# Changing a minibinder against ribosomal protein uS4

The target is small ribosomal subunit protein uS4 from Malacoplasma penetrans.

Target sequence: MSRYLGSITKKSRRYGFSLLETEREFIKGKKRTYAPGQHGNKRVKLSGYGEQLQEKQKMMYLYGLNDRQFRRTFVIAKHMKGALTLNTFIALESRLDNLVYRMGFAPTRRAARQLVNHGHILLDGKKVTIPSCMVKLEQTIEVAPKSKDLPIVAAGASNTPCKFVDSDLKTKKGKYVRFPERDELPEGINEAYVVEWFNRLV

Starting binder: GLTRRQQRNAMLQFLADEVDEHVRRRGEGPSEELLEHYRAAAEALRDEDAPAEPIQALFDYLDRQ

A model of the two together, with the target as the first chain:
């Protein structure tokens, strides 16, 4: 007998893939008759929906995540204590691939993800190949000794490590010492809009 | 937007969908280890005061497989 706790219907899977189309049908299923953008519902204004979607897409693009990876990160953030807006960033920043980039061990988040996927990164001395692995405070991240001379790793040294990590660019070893503050994070993202976008779906 | 209860239910459905997709891609029924991870993640998600680590552990398990 199968032990899995749920089944995916074509409707549920289609809803996940076609957020805009599914959201409209979901609203109609609640028997809402209000015109888009009018008073009479507590949703964020419809003129603001496009801005919220754009902000979500911008944040996804910045961190190099697809919708599924971003939703997983948001689920984690929503379950963390504290403000959801900052926690969304903290969850994204705490990904192993992102911290490899932040520590100056790769020139881009994409390169950092490749280093992780190919087994070039150690977390607390052990190889971890999962880019989405959430790193805890005080854990150490390092480039494996055999990989320290890779050209892509050397290219990362041109990036100044963030202040919320303790990074040694000579040994290619660092520690996640604290969570970032908002002024240490991308300025051009309105995370409140991203949170509001997810509050419609998750 | 959705109420807190509705949001929680949507997130629980998302967890189930992620597990179902993993099982479907592998062509095998879920292992007991996967089900243990899923149950722990779902239990943690239902309790707003529970830590997030069981949820992340499920996602890590899915990404290893």
């Amino acid at each position: 007998m199968s032990r899995y706790l749920g089944s995916i219907t074509k409707k549920s899977r289609r809803y996940g893939f076609s957020l805009l189309e599914t959201e409209r049908e979901f609203i109609k299923g609640k028997k809402r008759t209000y015109a888009p953008g009018q008073h009479g519902n507590k949703r964020v204004k419809l003129s603001g929906y496009g801005e919220q979607l754009q902000e979500k897409q911008k944040m996804m693009y910045l961190y190099g995540l697809n919708d599924r990876q971003f939703r997983r990160t948001f689920v984690i953030a929503k379950h963390m204590k504290g403000a959801l807006t900052l926690n969304t960033f903290i969850a994204l920043e705490s990904r192993l691939d992102n911290l490899v980039y932040r520590m100056g061990f790769a020139p881009t988040r994409r390169a950092a993800r490749q280093l992780v996927n190919h087994g070039h990164i150690l977390l607390d001395g052990k190889k971890v190949t999962i880019p989405s692995c959430m790193v805890k405070l005080e854990q150490t991240i390092e480039v494996a000794p055999k990989s320290k001379d890779l050209p892509i790793v050397a290219a990362g040294a041109s990036n100044t490590p963030c202040k919320f990590v303790d990074s040694d660019l000579k040994t290619k070893k660092g520690k996640y010492v604290r969570f970032p503050e908002r002024d240490e994070l991308p300025e051009g993202i309105n995370e409140a809009y991203v949170v509001e976008w997810f509050n419609r779906l998750v | 937007g959705l109420t807190r209860r509705q949001q929680r239910n949507a997130m629980l459905q998302f967890l189930a969908d992620e597990v179902d997709e993993h099982v479907r891609r592998r062509g095998e029924g879920p292992s007991e280890e996967l089900l243990e991870h899923y149950r722990a993640a779902a239990e943690a998600l239902r309790d707003e005061d529970a830590p997030a680590e069981p949820i992340q552990a499920l996602f890590d398990y899915l990404d290893r497989q």

All structures and binding effects described here come from computation, not measurement.

## A52D and Q56E

In binder helix 3, Ala52 rests against target Ile76 and His79, while Gln56 touches target Met134 and hydrogen-bonds to the Ser132 backbone. The predicted interaction suffers greatly when both become acidic. No reliable pose emerges; placing charges near nonpolar side chains may be costly.

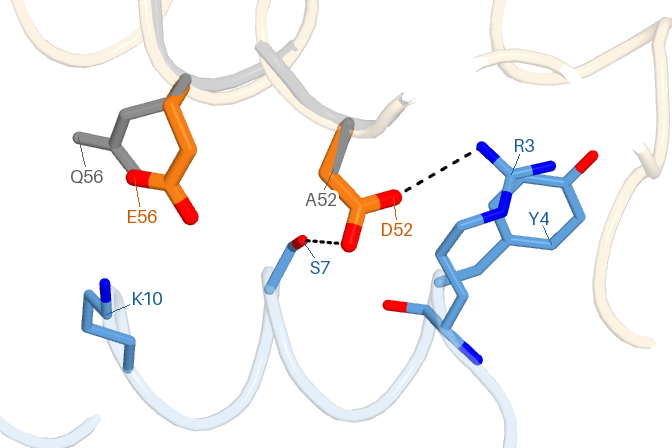
A52D and Q56E, with the old binder overlaid on the new pose: old side chains gray, new ones orange, and target Arg3, Tyr4, Ser7 and Lys10 blue. The close-ups each come from a single predicted structure, whose polar contacts are dashed; only those that persist from model to model count as bonds in the text.

## R24Y, E32I and Q56F

Consider replacing binder Gln56 together with Arg24 and Glu32, two helical residues without steady target contacts: predicted binding worsens sharply. The mutant cannot be placed with confidence. Phenylalanine cannot supply the hydrogen bond to target Ser132, although any of these changes could be responsible.

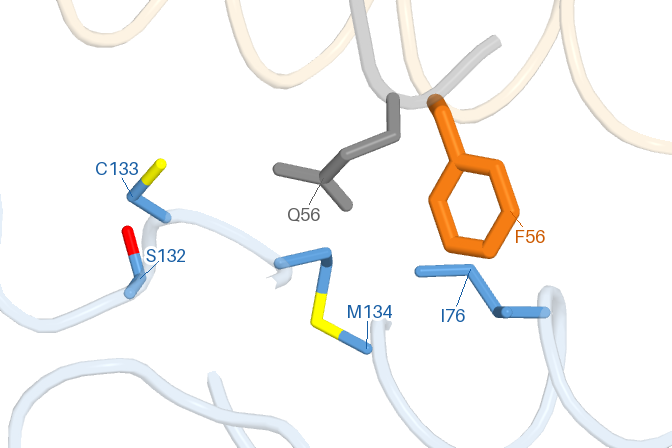
Q56F beside target Ile76, Ser132, Cys133 and Met134.

## R46S

Arg46, in binder helix 2, has no lasting target partner. Carrying R46S, the binder is essentially unchanged in predicted binding. The pose shifts and Ser46 meets target Glu23, while contacts with target Val202 disappear. Gains and losses may cancel, and the change is not kept.

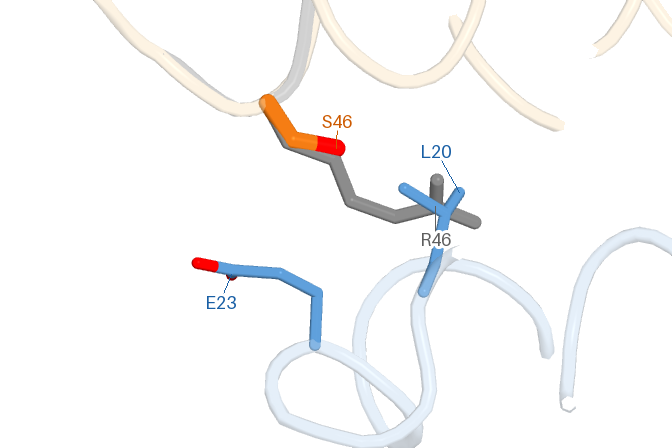
R46S, overlaid on the new pose, with target Leu20 and Glu23.

## L2M and A50L

In the binder's loops, Leu2 touches target Val202 and Ala50 makes a backbone hydrogen bond to target His79. The binder bearing L2M and A50L is predicted to underperform the starting design. Both contacts survive, but the pose moves and binder Asp47 loses its backbone hydrogen bond to target His79, so the cost may be indirect.

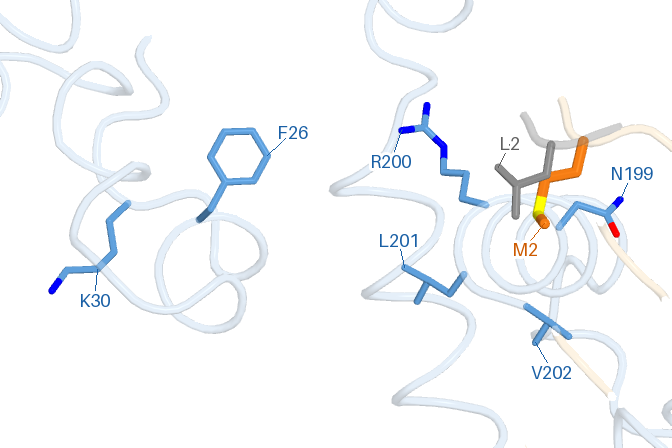
L2M with target Asn199, Arg200, Leu201 and Val202.

## P30E and D63I

Binder loop residue Pro30 has no steady contact, whereas Asp63 in helix 3 forms a salt bridge with target Arg72 and a hydrogen bond with Ser132. Together, P30E and D63I are likely to be very detrimental to binding. No dependable pose results, plausibly because isoleucine can make neither polar interaction.

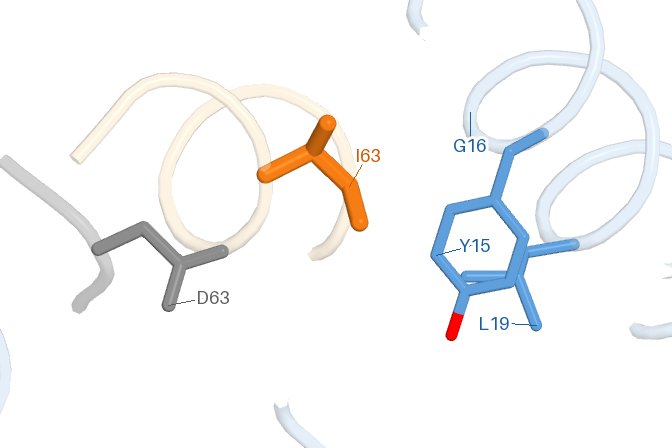
D63I, overlaid on the new pose, with target Tyr15, Gly16 and Leu19.

## P30E, E48T and F59S

Here binder Pro30 changes alongside Glu48, a loop residue grazing target His79, and Phe59, which lies against target Arg72 and Ile76. Applied to this binder, the combination is predicted to be highly detrimental. The binding mode is uncertain; losing the aromatic surface on helix 3 is one possible cause.

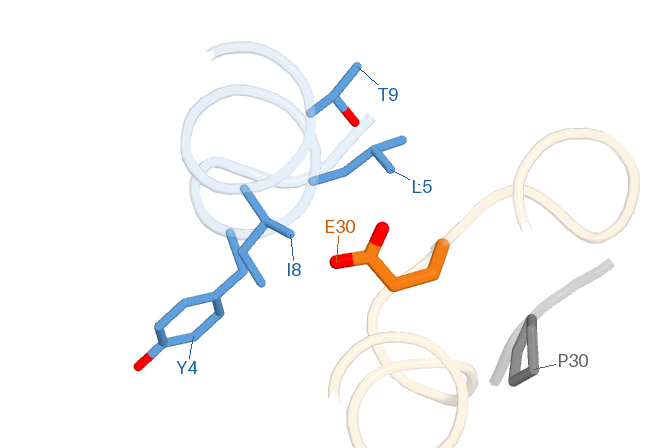
P30E, overlaid on the new pose, with target Tyr4, Leu5, Ile8 and Thr9.

## M11S, D20N and L45V

In binder helix 1, Met11 contacts target Val75, Lys78 and Val202, and Asp20 has no steady partner. Leu45 in helix 2 skims target Val75 and His79. The predicted interaction benefits slightly from the three changes, making this the best design so far.

Ser11 and Val45 hardly reach the target, but the pose shifts and binder Ile55 gains contact with target Val75. Smaller side chains may let the helices settle differently, though no single change can be credited.

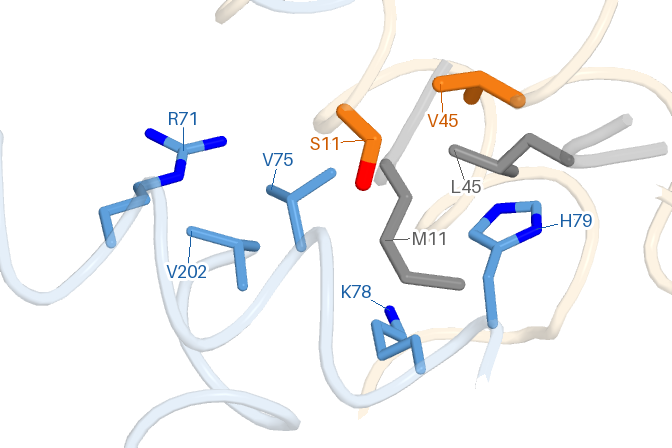
M11S and L45V with target Arg71, Val75, Lys78 and His79.

## G29P and F59W

Binder Gly29 lies in a loop without steady target contact, and Phe59 covers target Arg72 and Ile76. Consider G29P with F59W, a pair that improves predicted binding and is carried forward.

In a shifted pose, Trp59 keeps that packing and adds a hydrogen bond to the backbone of target Arg72. Pro29 gains no contact but may stiffen the binder's loop. Either change could account for the gain.

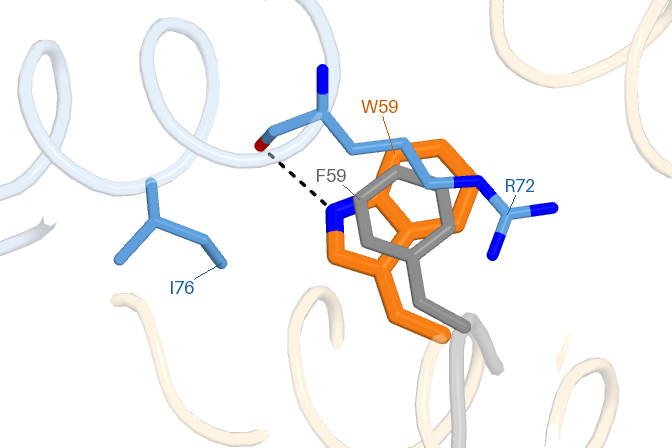
F59W with target Arg72 and Ile76.

## D60Y

Asp60, in binder helix 3, only brushes target Ile130 and Cys133. Carrying D60Y, the binder is slightly improved in predicted binding and becomes the best design so far.

Tyr60 lies against both target loop residues, although binder Ala52 and Ile55 lose contact with target Ile76. An aromatic ring probably suits this nonpolar patch better than a short, charged side chain that prefers water.

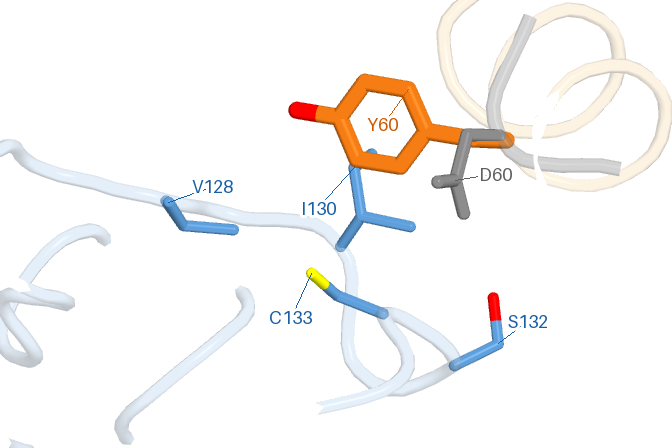
D60Y with target Val128, Ile130, Ser132 and Cys133.

## F14Y, A52D and Y60D

Phe14, in binder helix 1, sits against target Arg71, Arg72 and Val75. Binder Ala52 touches target His79, and Tyr60 covers target Ile130 and Cys133. The mutant is predicted to fall far below the best design so far. It has no convincing pose. Undoing the small gain from Tyr60 seems insufficient to explain this, so the other changes probably contribute.

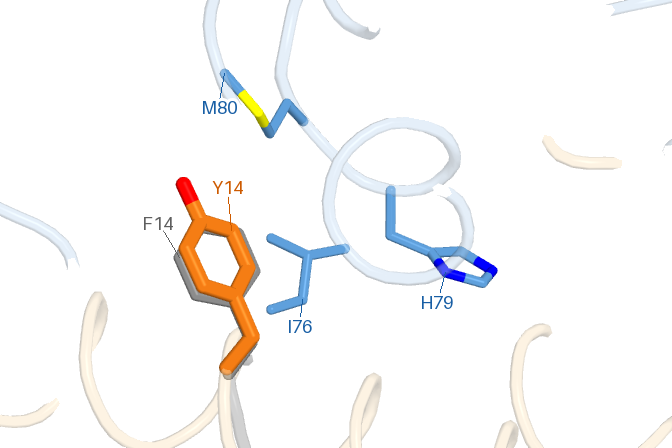
F14Y, overlaid on the new pose, with target Ile76, His79 and Met80.

## L2S and A44Q

Binder Leu2 now touches target Asn199 and Arg200, while Ala44 in helix 2 grazes target His79. L2S with A44Q is likely neutral for binding and is not kept. The pose shifts, Ser2 has no steady partner, and Gln44 remains marginal, suggesting that packing by the binder's N-terminus is dispensable.

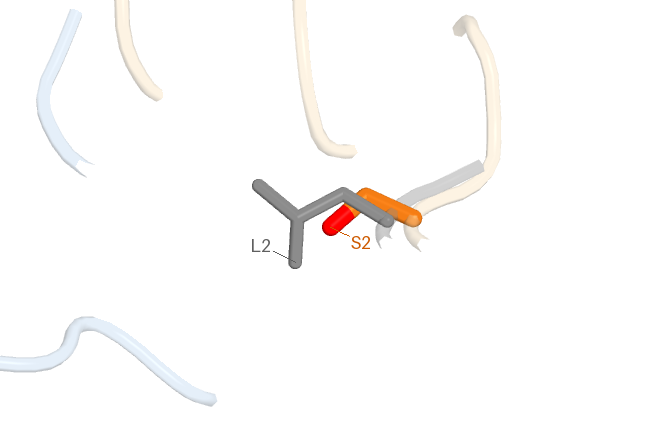
L2S, with the old binder overlaid on the new pose and no target residue near enough to draw.

## Q7Y and F14Y

In binder helix 1, Gln7 lightly touches target Lys78 and Asn199, and Phe14 lies against target Arg71, Arg72 and Val75. Applied together, the tyrosine changes are predicted to harm binding severely. No trustworthy pose shows why. The Phe14 site may not accommodate a hydroxyl, or Tyr7 may be too bulky.

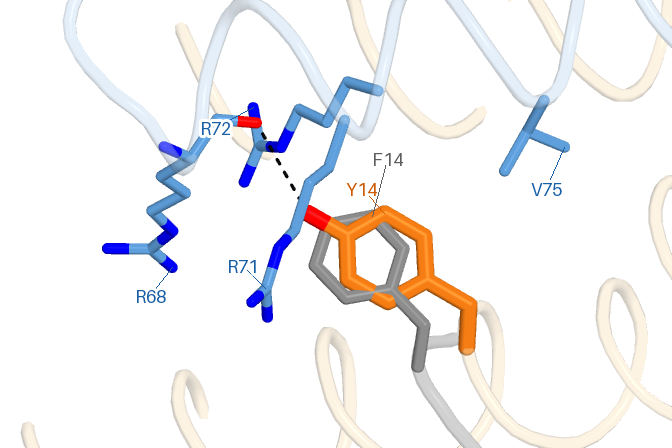
F14Y with target Arg68, Arg71, Arg72 and Val75.

## S11V

Binder Ser11 makes only glancing contact with target Val75 and Lys78. The predicted interaction between the target and the S11V mutant suffers. Yet Val11 packs against both residues and target Val202, and polar contacts appear elsewhere. The contacts do not explain the loss; a branched side chain may fit this helical position poorly.

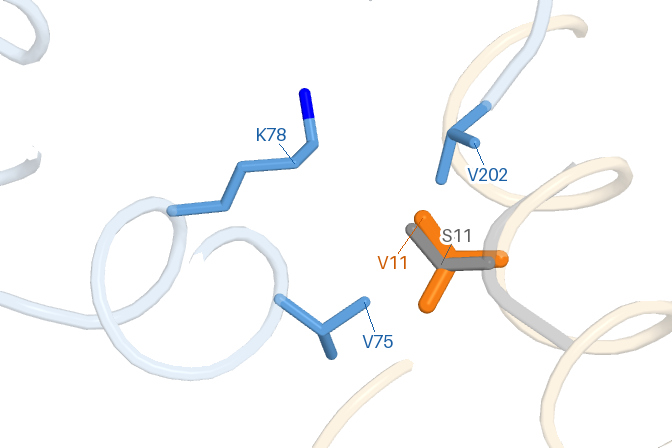
S11V with target Val75, Lys78 and Val202.

## W59F

Binder Trp59 covers target Arg72 and Ile76 and hydrogen-bonds to the Arg72 backbone. Consider W59F, which leaves predicted binding about the same, so tryptophan stays. Phe59 retains the packing without the hydrogen bond. The aromatic surface therefore seems to matter more than that bond, and Pro29 may have contributed to the earlier gain.

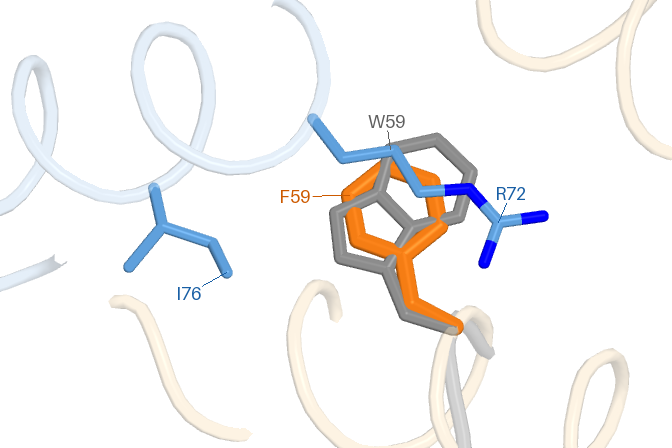
W59F with target Arg72 and Ile76.

## Q7Y, F14L and V45Y

Binder Gln7 and Val45 scarcely reach the target, whereas Phe14 is seated on target Arg71, Arg72 and Val75. Carrying all three changes, the binder is greatly impaired in predicted binding. Its placement is unresolved. Leucine lacks a flat face to lay against arginines, and the tyrosines may add crowding.

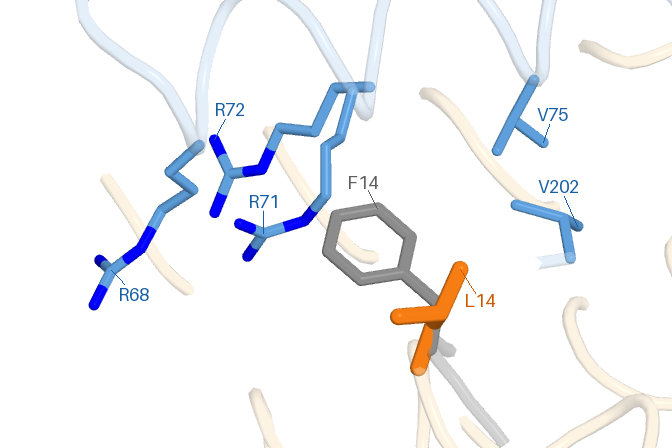
F14L with target Arg68, Arg71, Arg72 and Val75.

## S11M and V45Y

Binder Ser11 grazes target Val75 and Lys78, and Val45 grazes target Val75 and His79. The binder bearing S11M and V45Y is predicted to trail the best design so far by a wide margin.

Met11 reaches target Phe74 and Tyr45 presses on target Val75 and His79, but binder Ile55 loses its contact with Val75. Added bulk may undo the fit that the smaller residues allow.

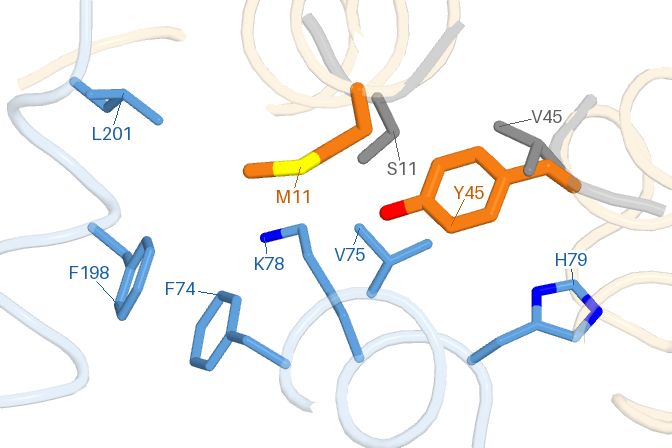
S11M and V45Y, overlaid on the new pose, with target Phe74, Val75, Lys78 and His79.

## L62R

Leu62, in binder helix 3, leans on target Arg72. L62R is likely to be strongly detrimental to binding. No credible pose remains, probably because a nonpolar contact gives way to a positive charge beside an arginine.

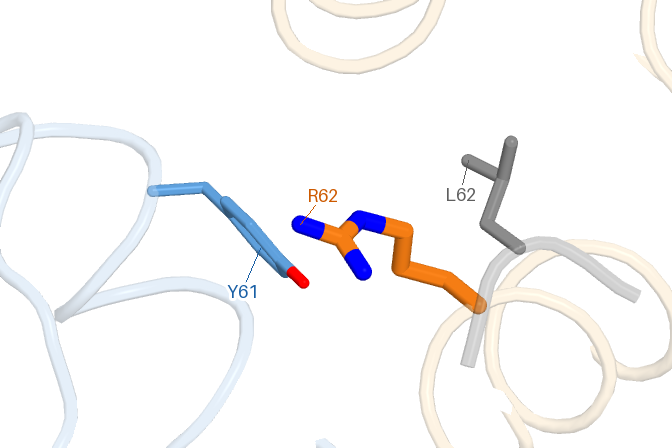
L62R, overlaid on the new pose, with target Tyr61.

## A52D and Q56E in the current binder

Binder Ala52 now touches target His79, and Gln56 rests on target Ile76 and Met134. Applied to this binder, A52D with Q56E is predicted to be very damaging.

Both new residues keep those contacts and form salt bridges with target Lys136. However, binder Ile55 loses target Val75, and binder Tyr60 loses target Cys133. The bridges may not repay the lost packing and the cost of stripping water from the carboxylates.

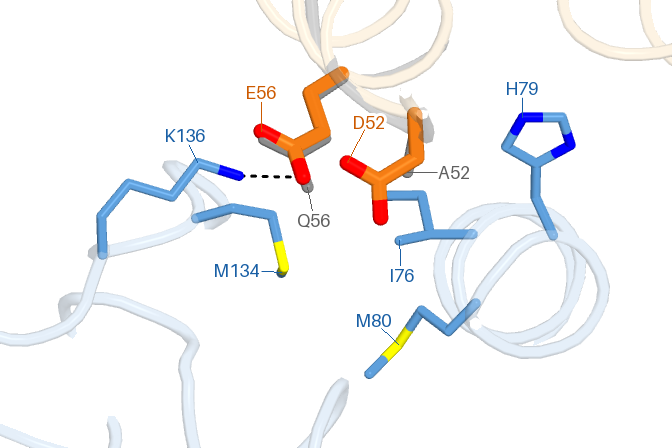
A52D and Q56E, overlaid on the new pose, with target Ile76, His79, Met134 and Lys136.

## L15M, E18D and D63V

In binder helix 1, Leu15 brushes target Val75 and Glu18 forms salt bridges with target Arg68 and Arg72. Binder Asp63 engages target Arg72 and Ser132. The predicted interaction with this mutant suffers heavily, and no pose is well defined. Shortening one acid and removing the other may leave the arginines poorly paired, though the changes are not separated.

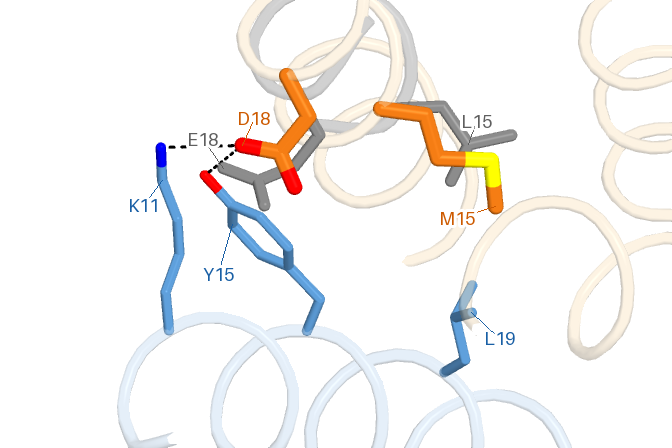
E18D and L15M, overlaid on the new pose, with target Lys11, Tyr15 and Leu19.

## What this target wants

The best design overall is the one completed by D60Y, which also carries M11S, D20N, G29P, L45V and F59W. Its predicted binding is far better than that of the starting binder, and its interface is modelled with confidence.

Final binder: GLTRRQQRNASLQFLADEVNEHVRRRGEPPSEELLEHYRAAAEAVRDEDAPAEPIQALWYYLDRQ

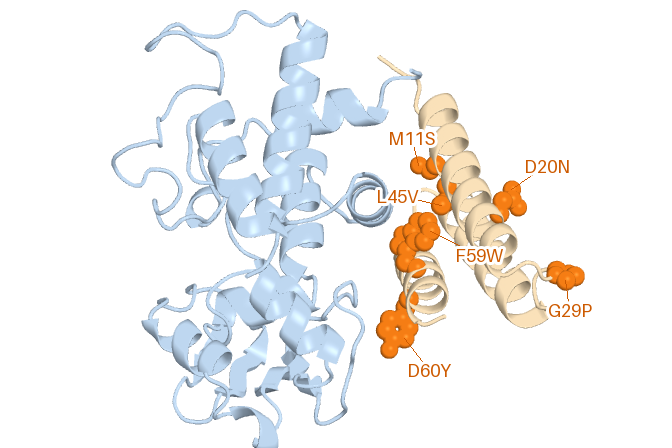
The final complex, with the target pale blue, the binder pale orange and side chains that differ from the start as orange spheres.

The predictions favor a binder that surrounds target Arg72 with both charge and packing. Binder Glu18 and Asp63 supply the acids, also reaching target Arg68 and Ser132 respectively. Phe14, Leu62 and either phenylalanine or tryptophan at binder position 59 supply the nonpolar surface, which extends over target Val75 and Ile76. Binder Tyr60 adds a little at target Ile130 and Cys133.

Along target Val75, Ile76 and His79, the favored binder has small residues at positions 11 and 45 and keeps Ala52, Ile55 and an uncharged Gln56. The predictions disfavor added bulk at 11 and 45, paired acids at 52 and 56, and arginine at 62. Replacing Phe14, Glu18 or Asp63 also fares badly, although each is tested only alongside other changes. Extra contacts, even salt bridges, do not by themselves improve predicted binding.